An arginine projecting from a helix of CutA, a bacterial divalent-cation tolerance protein, marks the site for this nanobody, which spans two helices and the C-terminal tail.

Target: MSDVSMVFVTAGSEEEAMKIGRKLVEERLVACVNLVPGIRSVYWWKDVIQQEEEWWLIMKTKSALFGALQARIRQLHTYEVPEIVSIPIDRGLPEYLQWVLQNTVDASSGQE

Starting nanobody: EVQLVESGGGLVQAGGSLRLSCVASGISIGDDLMAWYRQPPGNERDWVATIQGSDTYYADSVKGRFTVSRDNAKNTLYLQMNSLEPEDTATYYCWDDNNNIWGQGTLVTVSS

Predicted starting complex, target first:
Amino acid sequence: MSDVSMVFVTAGSEEEAMKIGRKLVEERLVACVNLVPGIRSVYWWKDVIQQEEEWWLIMKTKSALFGALQARIRQLHTYEVPEIVSIPIDRGLPEYLQWVLQNTVDASSGQE
Amino acid sequence: EVQLVESGGGLVQAGGSLRLSCVASGISIGDDLMAWYRQPPGNERDWVATIQGSDTYYADSVKGRFTVSRDNAKNTLYLQMNSLEPEDTATYYCWDDNNNIWGQGTLVTVSS
């Protein structure tokens, strides 16, 4: 069981996806962001099925940071209710998972 | 009438300290995810610190100098700011994630 999660976000344009992804990495709320173009989104909106082309942000971060991360994404995102979901990484290359932990902010727990 | 009201900002010389308060009304902050953000003059709103339960997280630029805490009896979130630098000059905003609300902000000016 790792302390790392993948977090997925959709954005409406490359410019928005890069703006969000870059800021999150700069703030070390995520260790990295992969931007995936060309996704097709199909969903109900006001009783009509919508079809859109979007960008998918795939992020890796410390699982404990999800709260801080989703709050920040909500503020950066132009969507009123953006898609923000996470899944825990069951296992991965140990050096990679350690890299994710080392490149994201640490908790200052009540131990202090 | 749900609101967050920040206070405690002002003018301080570099190296000084300030404690910001964020008093919630109309809601109980309990164990809510709460955070401080700041907006330097002419710049975007940046993440400063987050509290979630007993865990706290800090941006690199403030780690070791700032401490976020809360007092549930007073329904208040605090930000203790020590060793202030001119780069800390900003309007500081309180955020409560569970209720999706911001305070009005309190201005901190750090002079050299």
């Amino acid at each position: 069981m790792s302390d790392v999660s993948m977090v997925f976000v959709t954005a409406g344009s490359e410019e928005e996806a890069m703006k969000i992804g870059r800021k999150l990495v700069e703030e070390r709320l995520v260790a990295c962001v992969n931007l995936v173009p060309g996704i097709r989104s199909v969903y109900w909106w006001k009783d009509v099925i919508q079809q859109e082309e979007e960008w998918w942000l795939i992020m890796k971060t410390k699982s404990a940071l999800f709260g801080a991360l989703q709050a920040r994404i909500r503020q950066l995102h132009t969507y009123e209710v953006p898609e923000i979901v996470s899944i825990p990484i069951d296992r991965g290359l140990p050096e990679y998972l350690q890299w994710v932990l080392q490149n994201t902010v640490d908790a200052s727990s009540g131990q202090e | 009438e749900v609101q967050l009201v920040e206070s405690g900002g002002g003018l301080v010389q570099a190296g000084g300290s300030l404690r910001l308060s964020c008093v919630a009304s109309g809601i109980s902050i309990g164990d809510d995810l709460m955070a401080w953000y700041r907006q330097p003059p002419g710049n975007e709103r940046d993440w400063v610190a987050t509290i979630q339960g007993s865990d706290t997280y800090y941006a690199d630029s403030v780690k070791g100098r700032f401490t976020v805490s809360r007092d549930n009896a007073k329904n208040t979130l605090y930000l203790q700011m020590n060793s202030l630098e001119p780069e800390d000059t900003a309007t500081y905003y309180c955020w409560d994630d569970n209720n999706n609300i911001w305070g009005q902000g309190t201005l901190v000016t750090v002079s050299s």

All structures and outcomes here come from computation, and none from an assay. Numbering runs sequentially along each chain, without antibody conventions. Every mutation is in the binder, and each trial is compared with the best design so far, called the reference.

Trial 1 introduces Y58F+D97G. Binder Tyr58 in CDR2 rests against target Ser108, while Asp97 in CDR3 hydrogen-bonds to target Gln70 and forms a salt bridge with the arginine, Arg74. The pair pushes predicted binding sharply downward. No reliable pose emerges; glycine cannot supply aspartate's side-chain bonds, which may contribute.

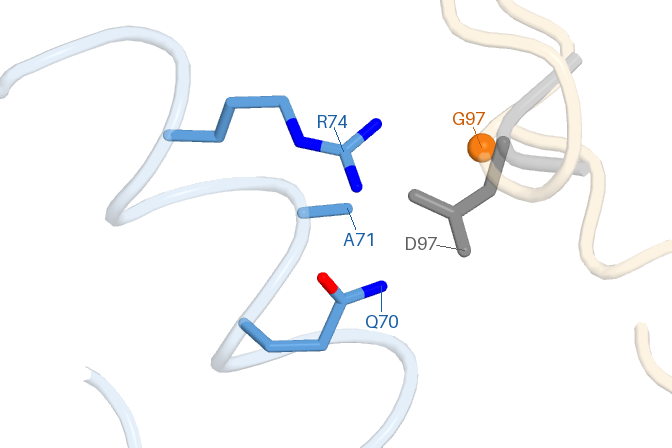
D97G overlaid on the earlier pose near Gln70 and Arg74, with the old side chain gray, the new orange and target residues blue. These views use one predicted model apiece and draw its polar contacts as dashes; some don't hold up in repeat predictions, and the text doesn't count them.

Trial 2, T50F+D97Q, changes Asp97 together with CDR2 Thr50, which lies against target Ala68. The variant is predicted to perform worse than the reference. Its placement is uncertain, but phenylalanine may crowd the helix, and glutamine lacks the charge that paired with CutA's Arg74.

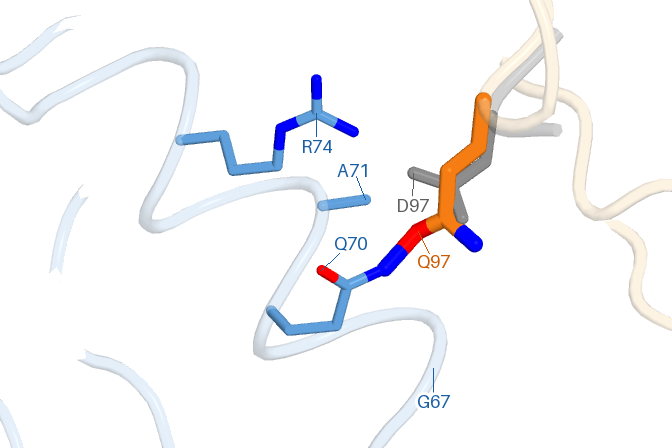
D97Q near target Gly67, Gln70, Ala71 and Arg74.

Trial 3 tests L33N+Y57V. CDR1 Leu33 covers target Gly67, and CDR2 Tyr57 hydrogen-bonds to the backbone of target Ala64 while contacting Ala64, Leu65, Val105, Asp106 and Ala107. The modelled interface binds far worse. The pose is unresolved; both substitutions plausibly remove useful nonpolar surface.

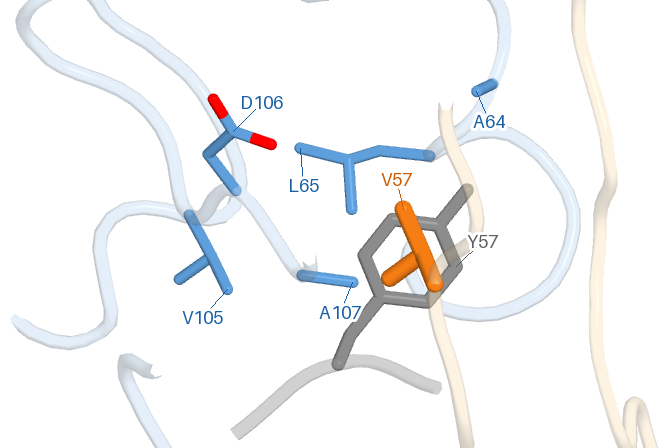
Y57V near target Ala64, Leu65 and Val105 to Ala107.

Trial 4, D55K+Y57G, alters the same tyrosine and CDR2 Asp55, which grazes target Ala107 and Ser109. The predicted result is much worse. No dependable complex forms, possibly because glycine leaves the space between CutA's helix and tail empty.

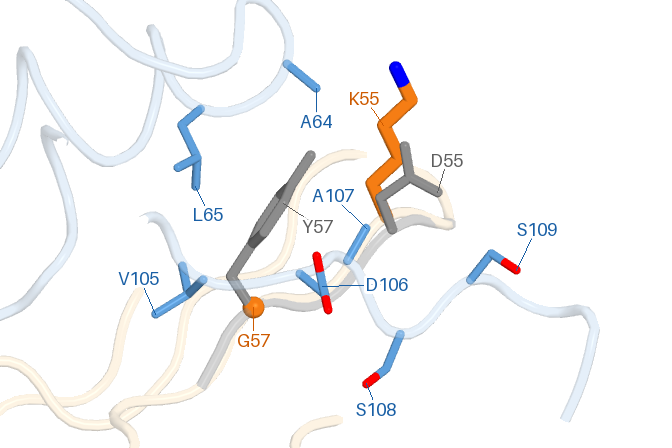
Y57G+D55K overlaid on the earlier pose near target Ala64, Leu65 and Val105 to Ser109.

Trial 5, T50D+D97N, returns to the binder residues facing target Ala68 and Arg74. These mutations drive computed binding steeply down. With the pose in doubt, a charge buried against alanine and a lost salt bridge are both candidate causes.

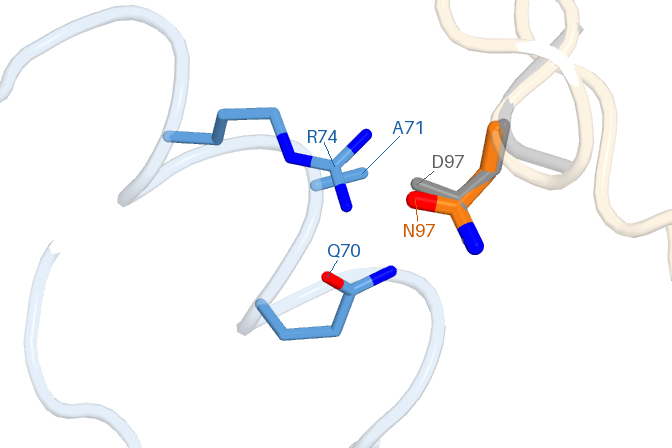
D97N overlaid on the earlier pose near target Gln70, Ala71 and Arg74.

Trial 6, Y58A+D97Q, replaces the ring beside target Ser108 and the acid beside Arg74. The variant is expected to fall far below the reference. It has no credible pose. Every Asp97 replacement so far accompanies another mutation, so its share of the losses is unknown.

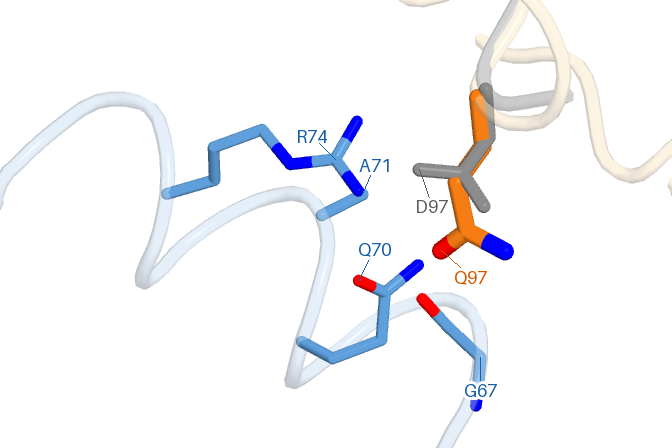
D97Q overlaid on the earlier pose near target Gly67, Gln70, Ala71 and Arg74.

Trial 7 combines S54K+Y57F. CDR2 Ser54 makes a backbone-to-backbone hydrogen bond with target Gly110, and Tyr57 bridges helix and tail. The interface is predicted to bind better, and this variant becomes the reference. Lys54 retains the backbone bond. Phe57 gives up the hydrogen bond to CutA's Ala64 but still contacts Ala64, Leu65, Val105 and Ala107, suggesting that this nonpolar patch needs the ring more than the hydroxyl. Binder Lys63 also gains a salt bridge with target Asp106.

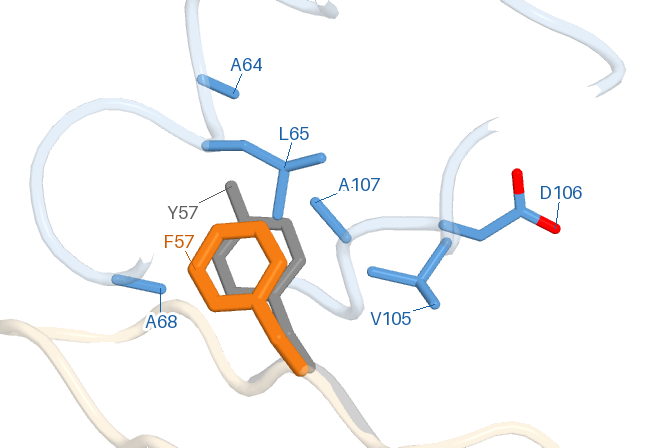
Y57F near target Ala64, Leu65, Ala68 and Val105 to Ala107.

Trial 8, L33Y+T50I, enlarges the binder residues lying over target Gly67 and Ala68. The computed outcome is far worse. The binder cannot be placed with confidence, perhaps because this closely approached helix leaves little room for added bulk.

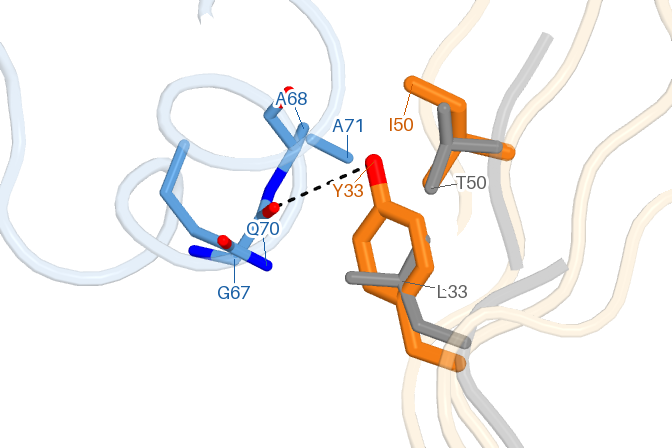
L33Y+T50I near target Gly67, Ala68, Gln70 and Ala71.

Trial 9 introduces D55L+N100Q. Asp55 now skims target Ser108 and Ser109, and CDR3 Asn100 only brushes Arg74. The pair moves predicted binding upward, and both mutations are carried forward. Leu55 remains peripheral, near target Ala107 and Ser108. Gln100 lies along CutA's Arg74 and hydrogen-bonds to it, while binder Asp97 loses its salt bridge and backbone hydrogen bond to that arginine. Glutamine's longer reach may help, although neither mutation is isolated.

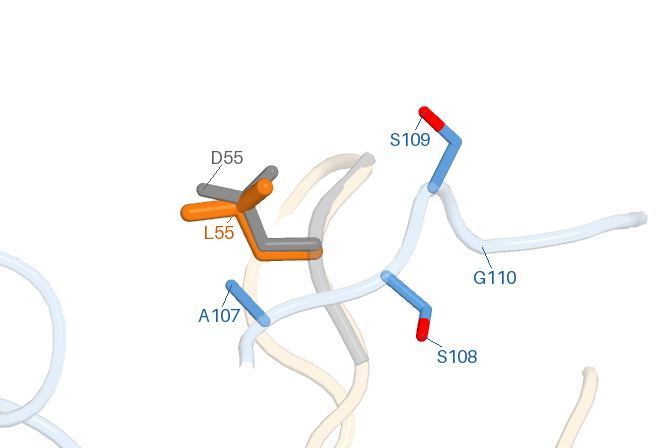
D55L near target Ala107 to Gly110.

Trial 10 tests L33F+T56V. Leu33 covers target Gly67, and CDR2 Thr56 bonds to the Ser108 backbone through both its own backbone and its hydroxyl. The variant is modelled as performing worse than the reference. Phe33 still meets CutA's Gly67, but Val56 keeps only the backbone bond, and binder Asp97 loses contact with target Ala71. Valine may forfeit the hydroxyl without reaching anything new.

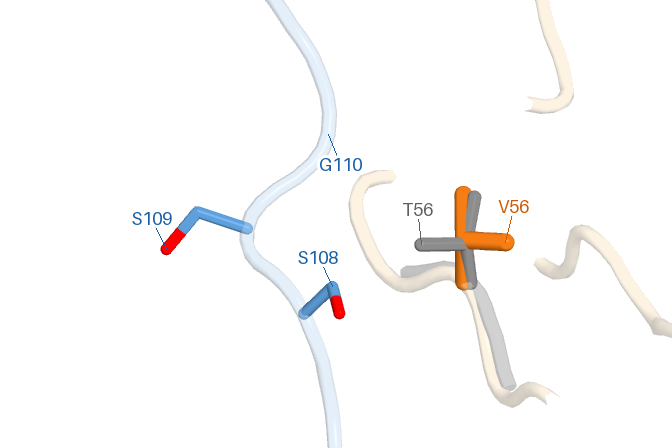
T56V near target Ser108 to Gly110.

Trial 11, W95K+Q100D, changes CDR3 Trp95, which lightly touches target Ala71 and Gln75, and Gln100, the partner of Arg74. Binding at the interface is predicted to be far worse. Binder Asp100 and Asp97 both form salt bridges with CutA's Arg74, but Lys95 brings a positive charge close to it, and framework Tyr37 loses contact with target Arg72. Repulsion or removal of the tryptophan may outweigh the added bridges.

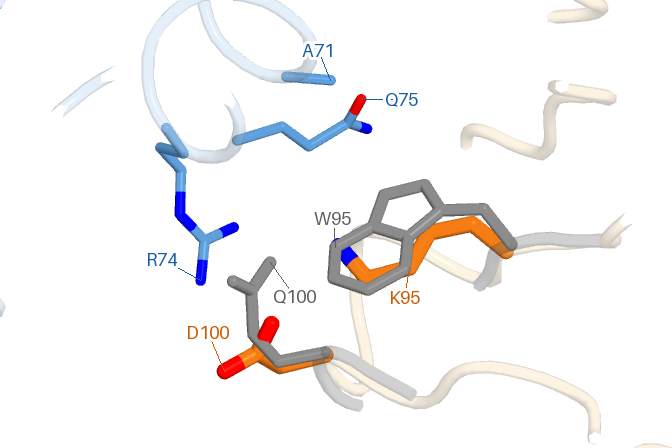
Q100D+W95K near target Ala71, Arg74 and Gln75.

Trial 12 applies I51T+D97Y. CDR2 Ile51 has no persistent target contact, and Asp97 now bonds to target Gln70 and touches Ala71. The prediction is worse. Thr51 stays out of contact, while Tyr97 keeps the hydrogen bond and leans on CutA's Gln70, Ala71 and Arg74. However, binder Gln100 and Thr56 lose side-chain hydrogen bonds to target Arg74 and Ser108, respectively, so the ring may gain contact at other residues' expense.

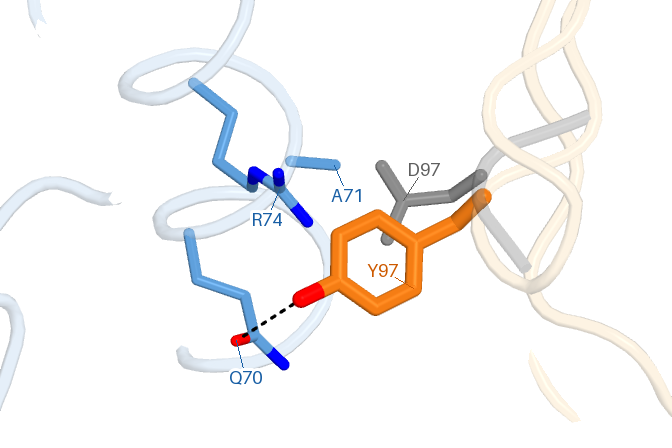
D97Y near target Gln70, Ala71 and Arg74.

Trial 13, T56S+F57S, shrinks the threonine bonded to target Ser108 and the ring over Leu65 and Val105. Together they send expected binding sharply lower. No trustworthy pose results. Serine retains a hydroxyl at binder position 56, making the missing ring the likelier cause.

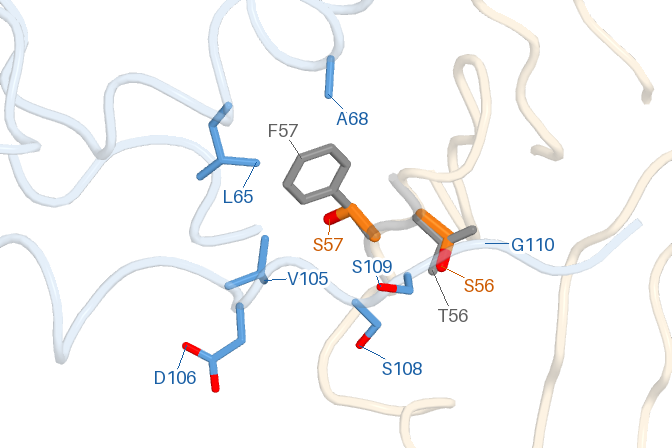
F57S+T56S overlaid on the earlier pose near target Leu65, Ala68, Val105, Asp106 and Ser108 to Gly110.

Trial 14, L33A+F57T, trims the side chains covering target Gly67 and the Leu65 patch. The variant is predicted to perform far worse than the reference. Its pose is undetermined, as with every earlier small residue at binder position 57, consistent with a need for bulk there.

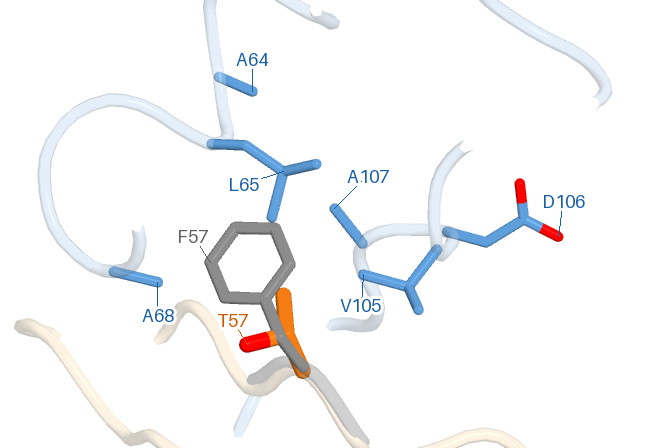
F57T overlaid on the earlier pose near target Ala64, Leu65, Ala68 and Val105 to Ala107.

Trial 15 combines Q52E+T56L. CDR2 Gln52 grazes target Gly67 and Ala68, and Thr56 holds its bonds to Ser108. The computed interface binds better, making this variant the reference. Glu52 remains marginal. Leu56 loses the hydroxyl bond but keeps the backbone bond and extends along CutA's Ser108, Ser109 and Gly110. That added coverage, which valine did not provide, is a plausible source of the gain.

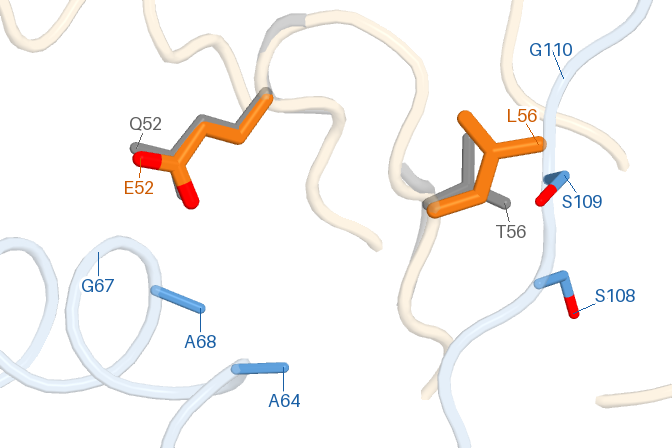
T56L+Q52E near target Ala64, Gly67, Ala68 and Ser108 to Gly110.

Trial 16, E52Q+F57L, changes the residue skirting target Ala64, Gly67 and Ala68, and the ring contacting Ala64, Leu65 and Val105 to Ala107. The modelled outcome is worse. Gln52 makes only slight contact, and Leu57 reaches just CutA's Leu65 and Ala107. Leucine appears large enough to preserve the pose but too small to span the patch.

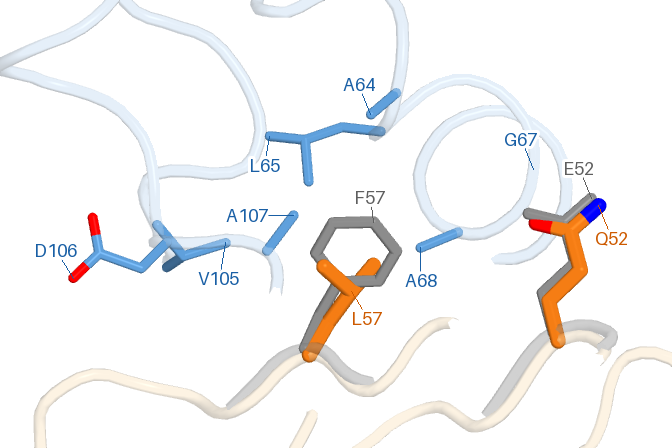
F57L+E52Q near target Ala64, Leu65, Gly67, Ala68 and Val105 to Ala107.

Trial 17, L55D+L56T, restores the starting residues in place of Leu55, loosely near target Ala64, Ala107 and Ser108, and Leu56, which covers Ser108 to Gly110. The reversions push predicted binding downward. Asp55 stays peripheral, and Thr56 recovers its hydroxyl bond but loses that coverage. Binder Phe57 also loses contact with target Val105 and Asp106, suggesting that one or both leucines help seat the loop.

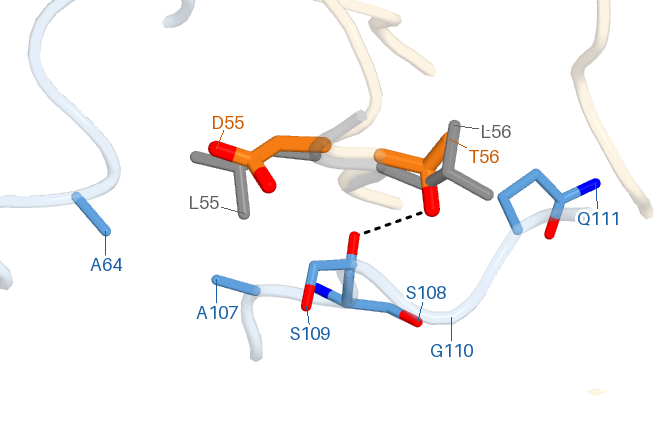
L56T+L55D near target Ala64 and Ala107 to Gln111.

The best design is the trial 15 variant, carrying Q52E+S54K+D55L+T56L+Y57F+N100Q. Its interface is confidently modelled, and it is predicted to bind far better than the starting nanobody.

Final nanobody: EVQLVESGGGLVQAGGSLRLSCVASGISIGDDLMAWYRQPPGNERDWVATIEGKLLFYADSVKGRFTVSRDNAKNTLYLQMNSLEPEDTATYYCWDDNNQIWGQGTLVTVSS

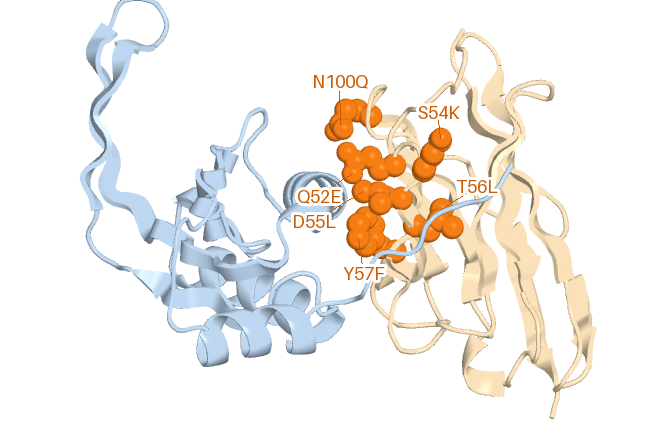
The final complex, with the target pale blue, the binder pale orange and side chains that differ from the start as orange spheres.

Because the mutations come in pairs, preferences at single positions remain inferences. The predictions favor an aromatic ring at binder position 57, against CutA's Leu65 and Val105, and leucine at 56 along the tail, with backbone bonds from 54 and 56 to target Gly110 and Ser108. They favor retaining Leu33 and Thr50 over target Gly67 and Ala68, Asp97 beside Gln70, and a neutral Gln100 against Arg74.

The binder's framework, never mutated at the following positions, supplies the rest. Tyr37 and Trp102 meet target Gln75, the Arg45 backbone bonds to target Arg72, and Trp47 covers target Glu27, Leu29 and Val105. Binder Asp46, Asp60 and Lys63 pair with target Lys23, Arg28 and Asp106, respectively. The predictions disfavor small residues at binder position 57, larger or charged ones at 50, and lysine at 95 near CutA's Arg74, where extra salt bridges do not guarantee a gain.